User: What chemical problem does this site pose for a binder? The target is a cysteine-rich CPCC domain-containing protein from a Magnetococcales bacterium, possibly just one domain of it.

Target sequence: MQATNNDKPRTHCLVCGFDFGQEVIREDDCPCCGFFMGYFWEDAGLEHIRIGRLHWIEKQKARWDSPAMQPAEWSVDKAWAQVRANVPKKFQ

Starting nanobody: QVQLVESGGGLVQPRGSLRLSCAASGFDEDVLLLSWYRQAPGKEREMVSTIVFITGSTNYSDSVKGRFTISRDNAKNTVYLHMNSLKPEDTAVYYCNAFTFRGEPWGQGTQVTVSS

Structure prediction before any mutation:
């Protein structure tokens, strides 16, 4: 029996770095940036992911799509910190 | 739901000019990027031009560089394709396509015919 798949499950939004706390699936919407994971997946490519992130931070000021889940003292600086901490470097 | 409506197509002589419009409505979502595509009979749909909304950055296929210009009017929520120096090979149905937070809608297309 060969059961190995060495790919790690993705648990974070590639746009904003939000931690879903479980494996992300394409049907998920990110409660932080609001983006549909089915379109903001690895196969969307780096340019589309960066365009989405730039729009979220610059135009929407990093506001959460689900305001009830937004941390206290949230800011654009904290949004960038989340991206840097949680998004794989090749998608930053 | 974002809906896209193209207009401005028509019959034009070679070396002529046209301006296509892509009007977006139903914006509950922000458009991130808008593109013009075209499809000639019997051929696959091909990218013509792209504009990134937040930066204003533009890109063009090699076949239209120097002849076509994409631009945006933020006040009217409309993107234009200014087509100059038209050739018979530019004859096609032109479609606009938007990349948004939650979808990638297409317009129904507008016919451009450059008489030979």
């Amino acid at each position: 029996m060969q059961a190995t798949n060495n790919d790690k499950p993705r648990t974070h939004c590639l746009v904003c770095g939000f931690d879903f706390g479980q494996e992300v699936i394409r049907e998920d919407d990110c409660p932080c940036c609001g983006f549909f994971m089915g379109y903001f997946w690895e196969d969307a490519g780096l340019e589309h992911i960066r365009i989405g992130r730039l729009h979220w931070i610059e135009k929407q000021k990093a506001r959460w799509d689900s305001p009830a889940m937004q941390p206290a003292e949230w800011s654009v600086d904290k949004a960038w910190a989340q991206v840097r901490a949680n998004v794989p470097k090749k998608f930053q | 739901q974002v809906q896209l409506v193209e207009s401005g197509g028509g019959l034009v002589q070679p070396r002529g000019s046209l301006r296509l419009s892509c009007a977006a409505s139903g914006f509950d979502e922000d458009v991130l990027l808008l593109s013009w595509y075209r499809q000639a009979p019997g051929k696959e749909r091909e990218m013509v031009s792209t504009i990134v909304f937040i930066t204003g950055s533009t890109n063009y296929s090699d076949s239209v560089k120097g002849r076509f210009t994409i631009s945006r009017d933020n006040a009217k929520n409309t993107v234009y394709l200014h087509m100059n120096s038209l050739k018979p090979e530019d004859t096609a149905v032109y479609y606009c396509n938007a990349f948004t937070f939650r979808g990638e809608p297409w317009g129904q297309g507008t016919q451009v015919t450059v008489s030979s």

Reply: The site mixes aromatic and aliphatic side chains with charges of both signs, across helices and loops. A binder must cover the greasy parts without burying polar groups unpartnered. All structures and binding effects here are computed rather than measured. Numbering is sequential along each chain, not an antibody scheme.

User: What does F to E at position 101, in the binder's CDR3, do?

Reply: Predicted binding is about the same. Glutamate keeps the packing on target F35 and the backbone hydrogen bond with F36. It trades packing on target H55 and Q60 for a hydrogen bond to Q60, so the ring seems dispensable.

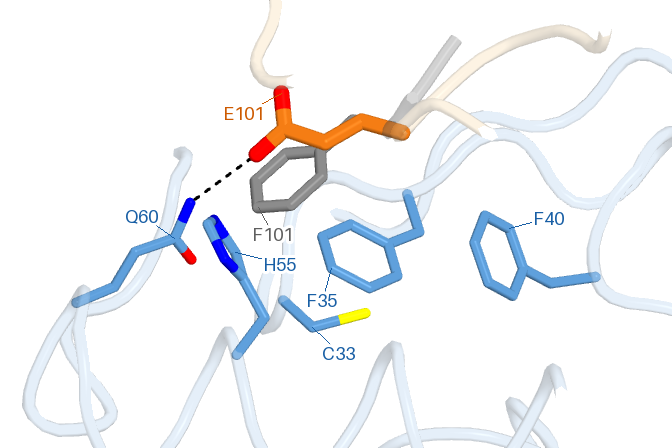
F to E at position 101 near target F35, H55 and Q60, with the old side chain gray, the new one orange and target residues blue. These views use one predicted model apiece and draw its polar contacts as dashes; some don't hold up in repeat predictions, and the text doesn't count them.

User: And D to Q at position 30, in CDR1?

Reply: Predicted binding hardly moves. Aspartate touches and hydrogen-bonds to target H55, whereas glutamine has no lasting contact. New contacts with target Y39 and I51 may offset that and other losses.

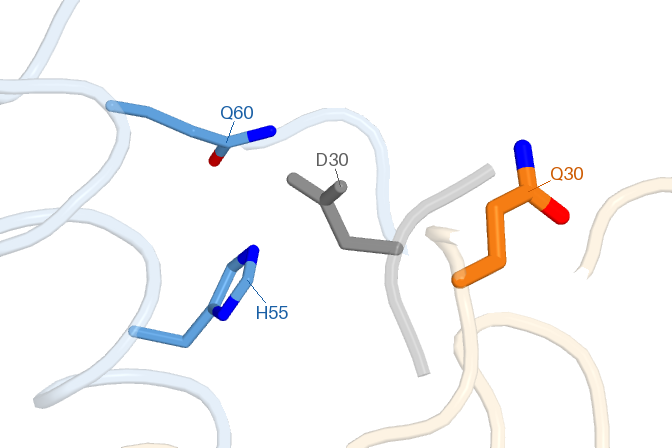
D to Q at position 30, with target H55 and Q60.

User: What about D to P at position 30?

Reply: Again, predicted binding is essentially unchanged. Proline rests against target H55 without the hydrogen bond, suggesting that bond contributes little.

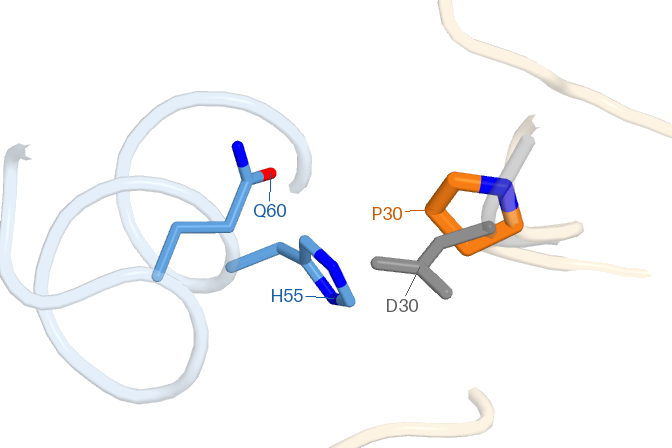
D to P at position 30, beside target H55 and Q60.

User: How does I to P at position 54, in CDR2, fare?

Reply: Predicted binding is weaker. Isoleucine lies against target L54, E58 and K59 on a helix. With proline, no reliable pose emerges, so any structural explanation is uncertain.

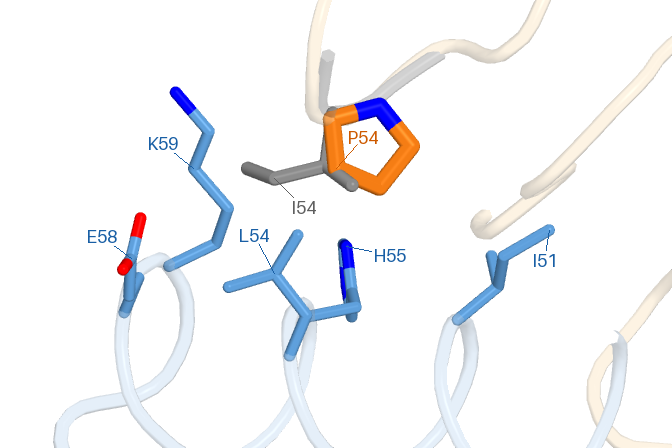
I to P at position 54, with target L54, E58 and K59.

User: What follows from E to S at position 104, in CDR3?

Reply: Predicted binding stays level. Glutamate only grazes target Y39, while serine packs against it. Binder R102 loses its hydrogen bond to target G34 and its salt bridge to D65, with no evident net cost.

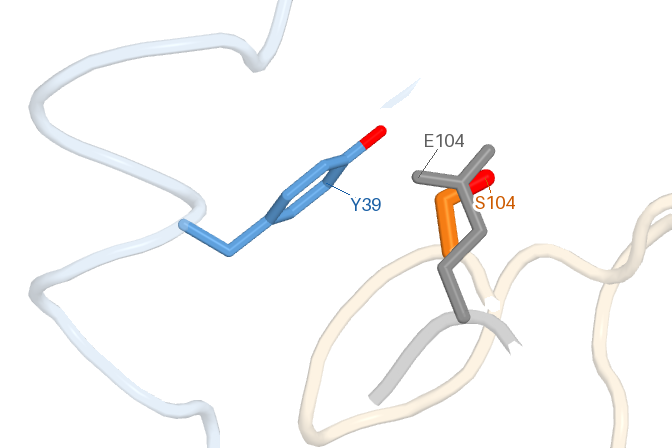
E to S at position 104, beside target Y39.

User: And I to S at position 54?

Reply: This candidate has weaker predicted binding. Serine gives up the packing on target L54, E58 and K59 and merely brushes H55. It is probably too small and polar to cover that surface.

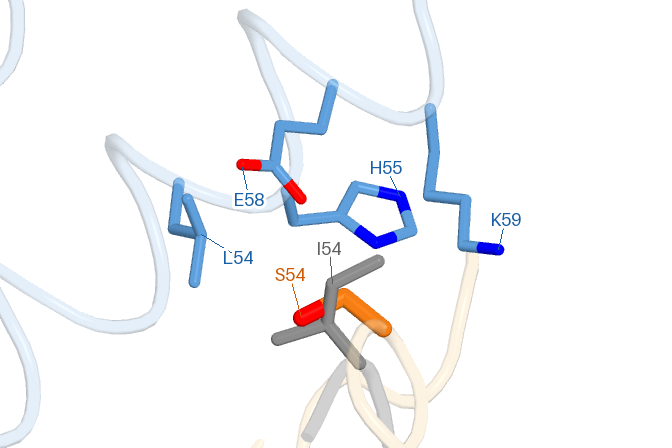
I to S at position 54, with target L54, H55, E58 and K59.

User: What about I to Y at position 54?

Reply: Predicted binding is weaker here too. Tyrosine retains isoleucine's contacts and adds a hydrogen bond to target E58, so the contacts alone don't explain the result. Shape may matter.

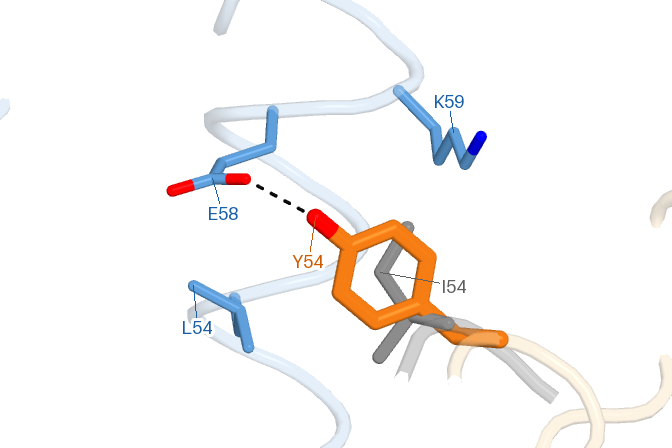
I to Y at position 54, near target L54, E58 and K59.

User: What happens with R to P at position 102, in CDR3?

Reply: Predicted binding is far weaker. Arginine packs on target F36, hydrogen-bonds to the G34 backbone and pairs with D65; the proline candidate has no trustworthy pose. Other candidates shed those polar contacts without penalty, so lost packing or proline's constrained backbone may be responsible.

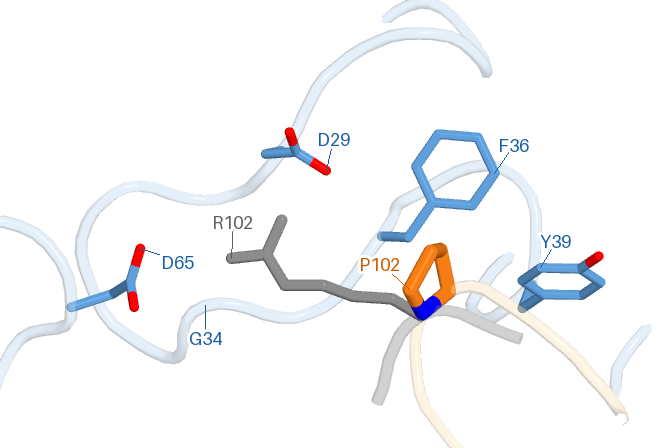
R to P at position 102, with the variant overlaid on the parent's pose near target G34, F36 and D65.

User: And L to M at position 33, in CDR1?

Reply: There is little change in predicted binding. Leucine skims target H48 and I51, while the flexible methionine settles against H48. Binder R102 loses its salt bridge to target D65.

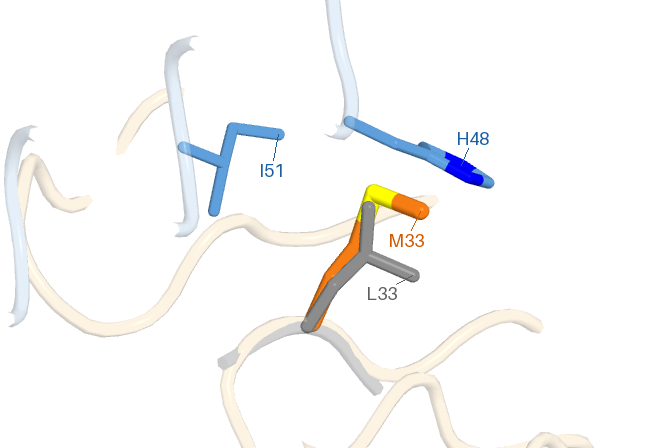
L to M at position 33, with target H48 and I51.

User: How about I to Q at position 54?

Reply: The edit makes predicted binding weaker. Glutamine replaces isoleucine's packing with hydrogen bonds to target H55 and E58, and binder L32 leaves target F40. Polar bonds, which compete with water, apparently don't replace the nonpolar fit.

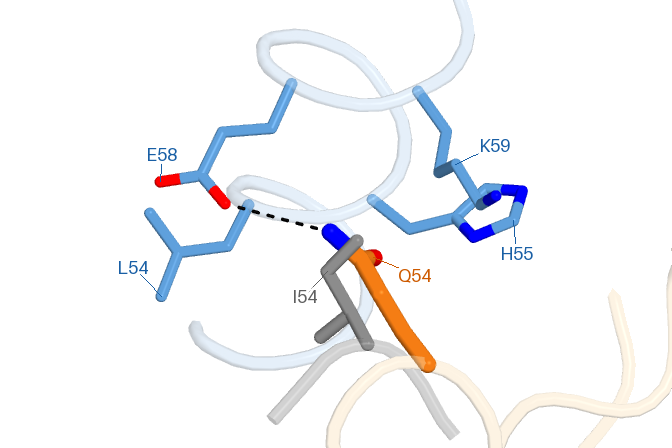
I to Q at position 54, beside target L54, H55, E58 and K59.

User: What does F to K at position 101 do?

Reply: Predicted binding is stronger, and this becomes the parent sequence. Like glutamate, lysine keeps the contacts with target F35 and F36, leaves H55 and hydrogen-bonds to Q60. It also packs on target G34. Since glutamate brings no gain, that packing or a positive charge near target D65 may make the difference.

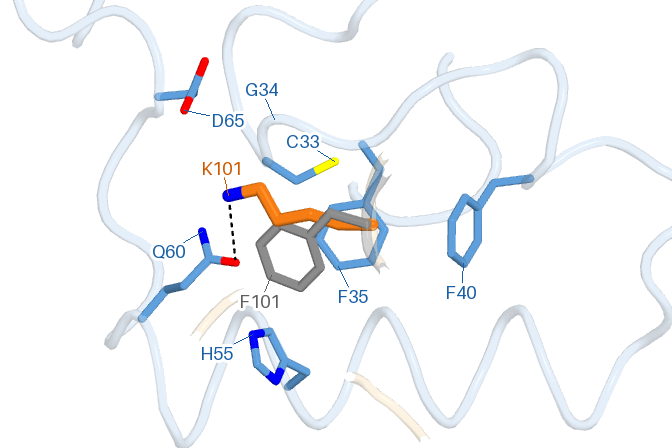
F to K at position 101, with target G34, F35, Q60 and D65.

User: On that parent sequence, what about L to Y at position 32, in CDR1?

Reply: Weaker binding is predicted. Leucine here nestles against target F35, F40, G52 and H55, and tyrosine loses F40. Binder K101 and R102 also lose bonds to target Q60, G34 and D65, so the larger ring may unsettle CDR3.

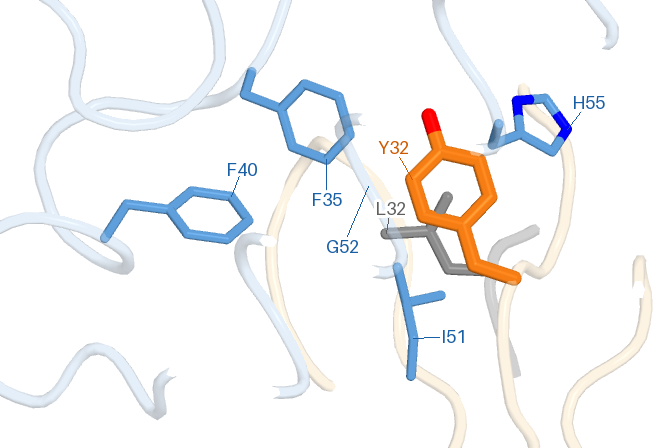
L to Y at position 32, among target F35, F40, G52 and H55.

User: And E to Q at position 29, also in CDR1?

Reply: Predicted binding is comparable to the parent's. Glutamate has a backbone hydrogen bond to target H55, while glutamine makes no persistent contact. CDR3 gains contacts with target Y39 and loses bonds to G34 and D65, perhaps an even trade.

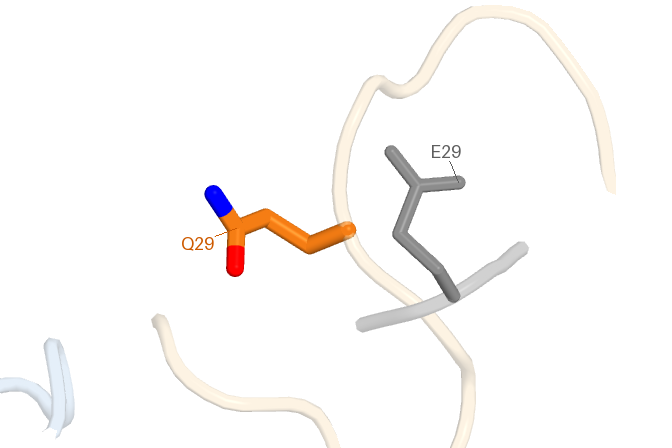
E to Q at position 29, with the old binder overlaid on the new pose and no target residue near enough to draw.

User: What about T to V at position 100, in CDR3?

Reply: It makes no appreciable difference to predicted binding. Threonine scarcely reaches target F40, and the similarly shaped valine has no stable contact, so the hydroxyl seems unimportant.

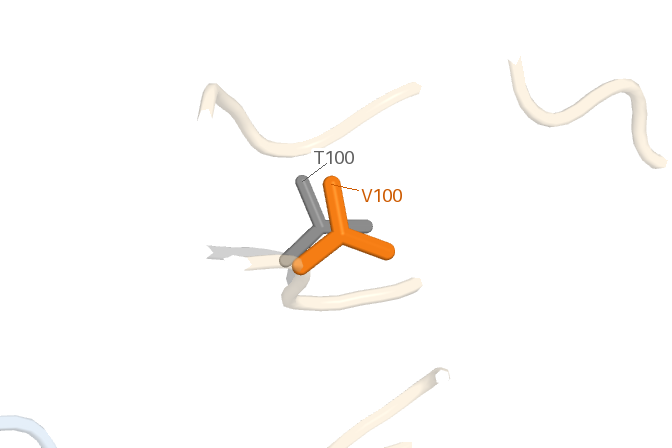
T to V at position 100, with no target residue near enough to draw.

User: How does G to A at position 103, in CDR3, fare?

Reply: The candidate has stronger predicted binding and becomes the parent sequence. Glycine hardly meets target Y39, whereas alanine's backbone hydrogen-bonds to it, although binder E104 stops packing there. Binder D30 gains a salt bridge to target K59, and framework R72 no longer sits near that like charge. Alanine may steady the loop by restricting its backbone.

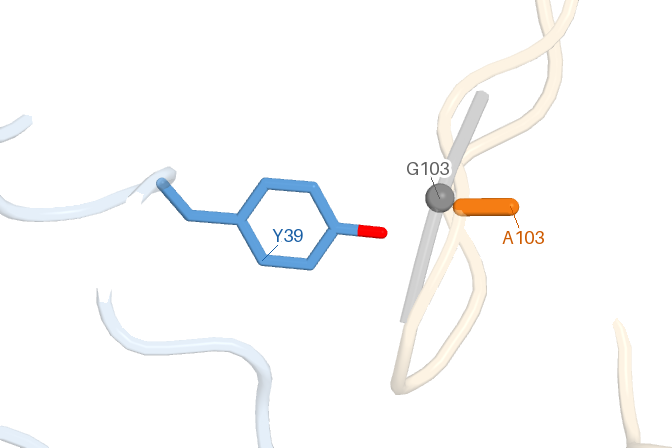
G to A at position 103, beside target Y39.

User: And I to V at position 54?

Reply: Predicted binding comes out weaker. In this parent, isoleucine packs on target L54 and E58, but the shorter valine reaches only L54. Salt bridges from binder D30 to target K59 and binder K101 to target D65 also vanish. Even one carbon's worth of reach appears to matter.

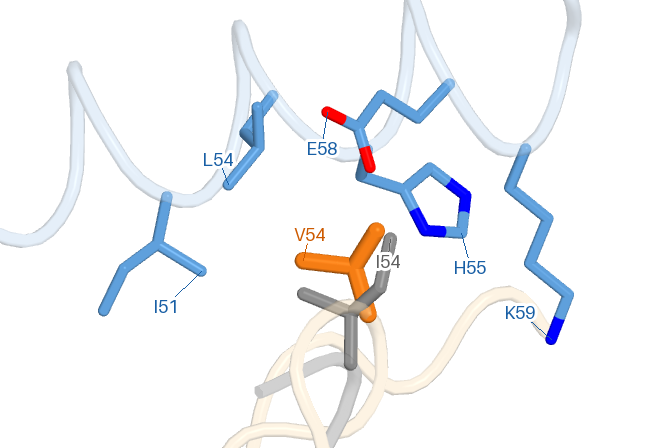
I to V at position 54, with target L54, E58 and K59.

User: Which design is best overall?

Reply: The one carrying F to K at position 101 and G to A at position 103. Its predicted binding is far stronger than the starting nanobody's, with moderate confidence in the modelled interface.

Final sequence: QVQLVESGGGLVQPRGSLRLSCAASGFDEDVLLLSWYRQAPGKEREMVSTIVFITGSTNYSDSVKGRFTISRDNAKNTVYLHMNSLKPEDTAVYYCNAFTKRAEPWGQGTQVTVSS

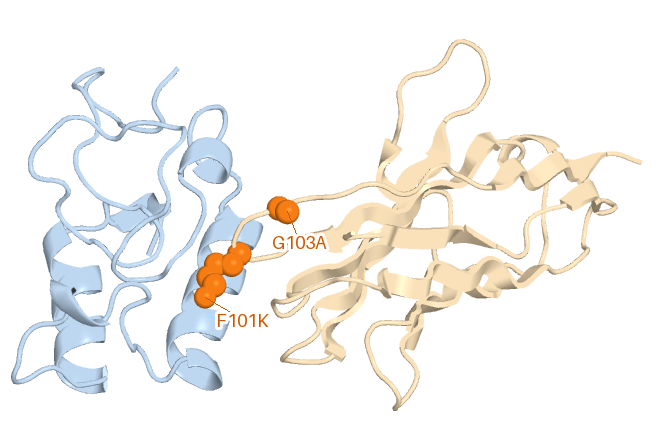
The final complex, with the target pale blue, the binder pale orange and side chains that differ from the start as orange spheres.

User: What does this target want from a binder?

Reply: The predictions favor closely fitted nonpolar side chains beside a positively charged CDR3. Isoleucine at binder position 54 suits target L54 and E58 better than the smaller, larger or polar replacements tried. Leucine is preferred to tyrosine at binder position 32, against target F35, I51 and H55. Binder V52 and F99 add packing, though neither is tested by an edit.

In CDR3, the predictions favor lysine at 101, reaching target Q60 and D65; arginine at 102, pairing with target D29 and D65; and alanine at 103, with its backbone bonded to target Y39. Binder positions 29, 30, 33, 100 and 104 tolerate the edits tried. The predictions argue against proline at 54 or 102, and against giving up a good nonpolar fit for an extra hydrogen bond.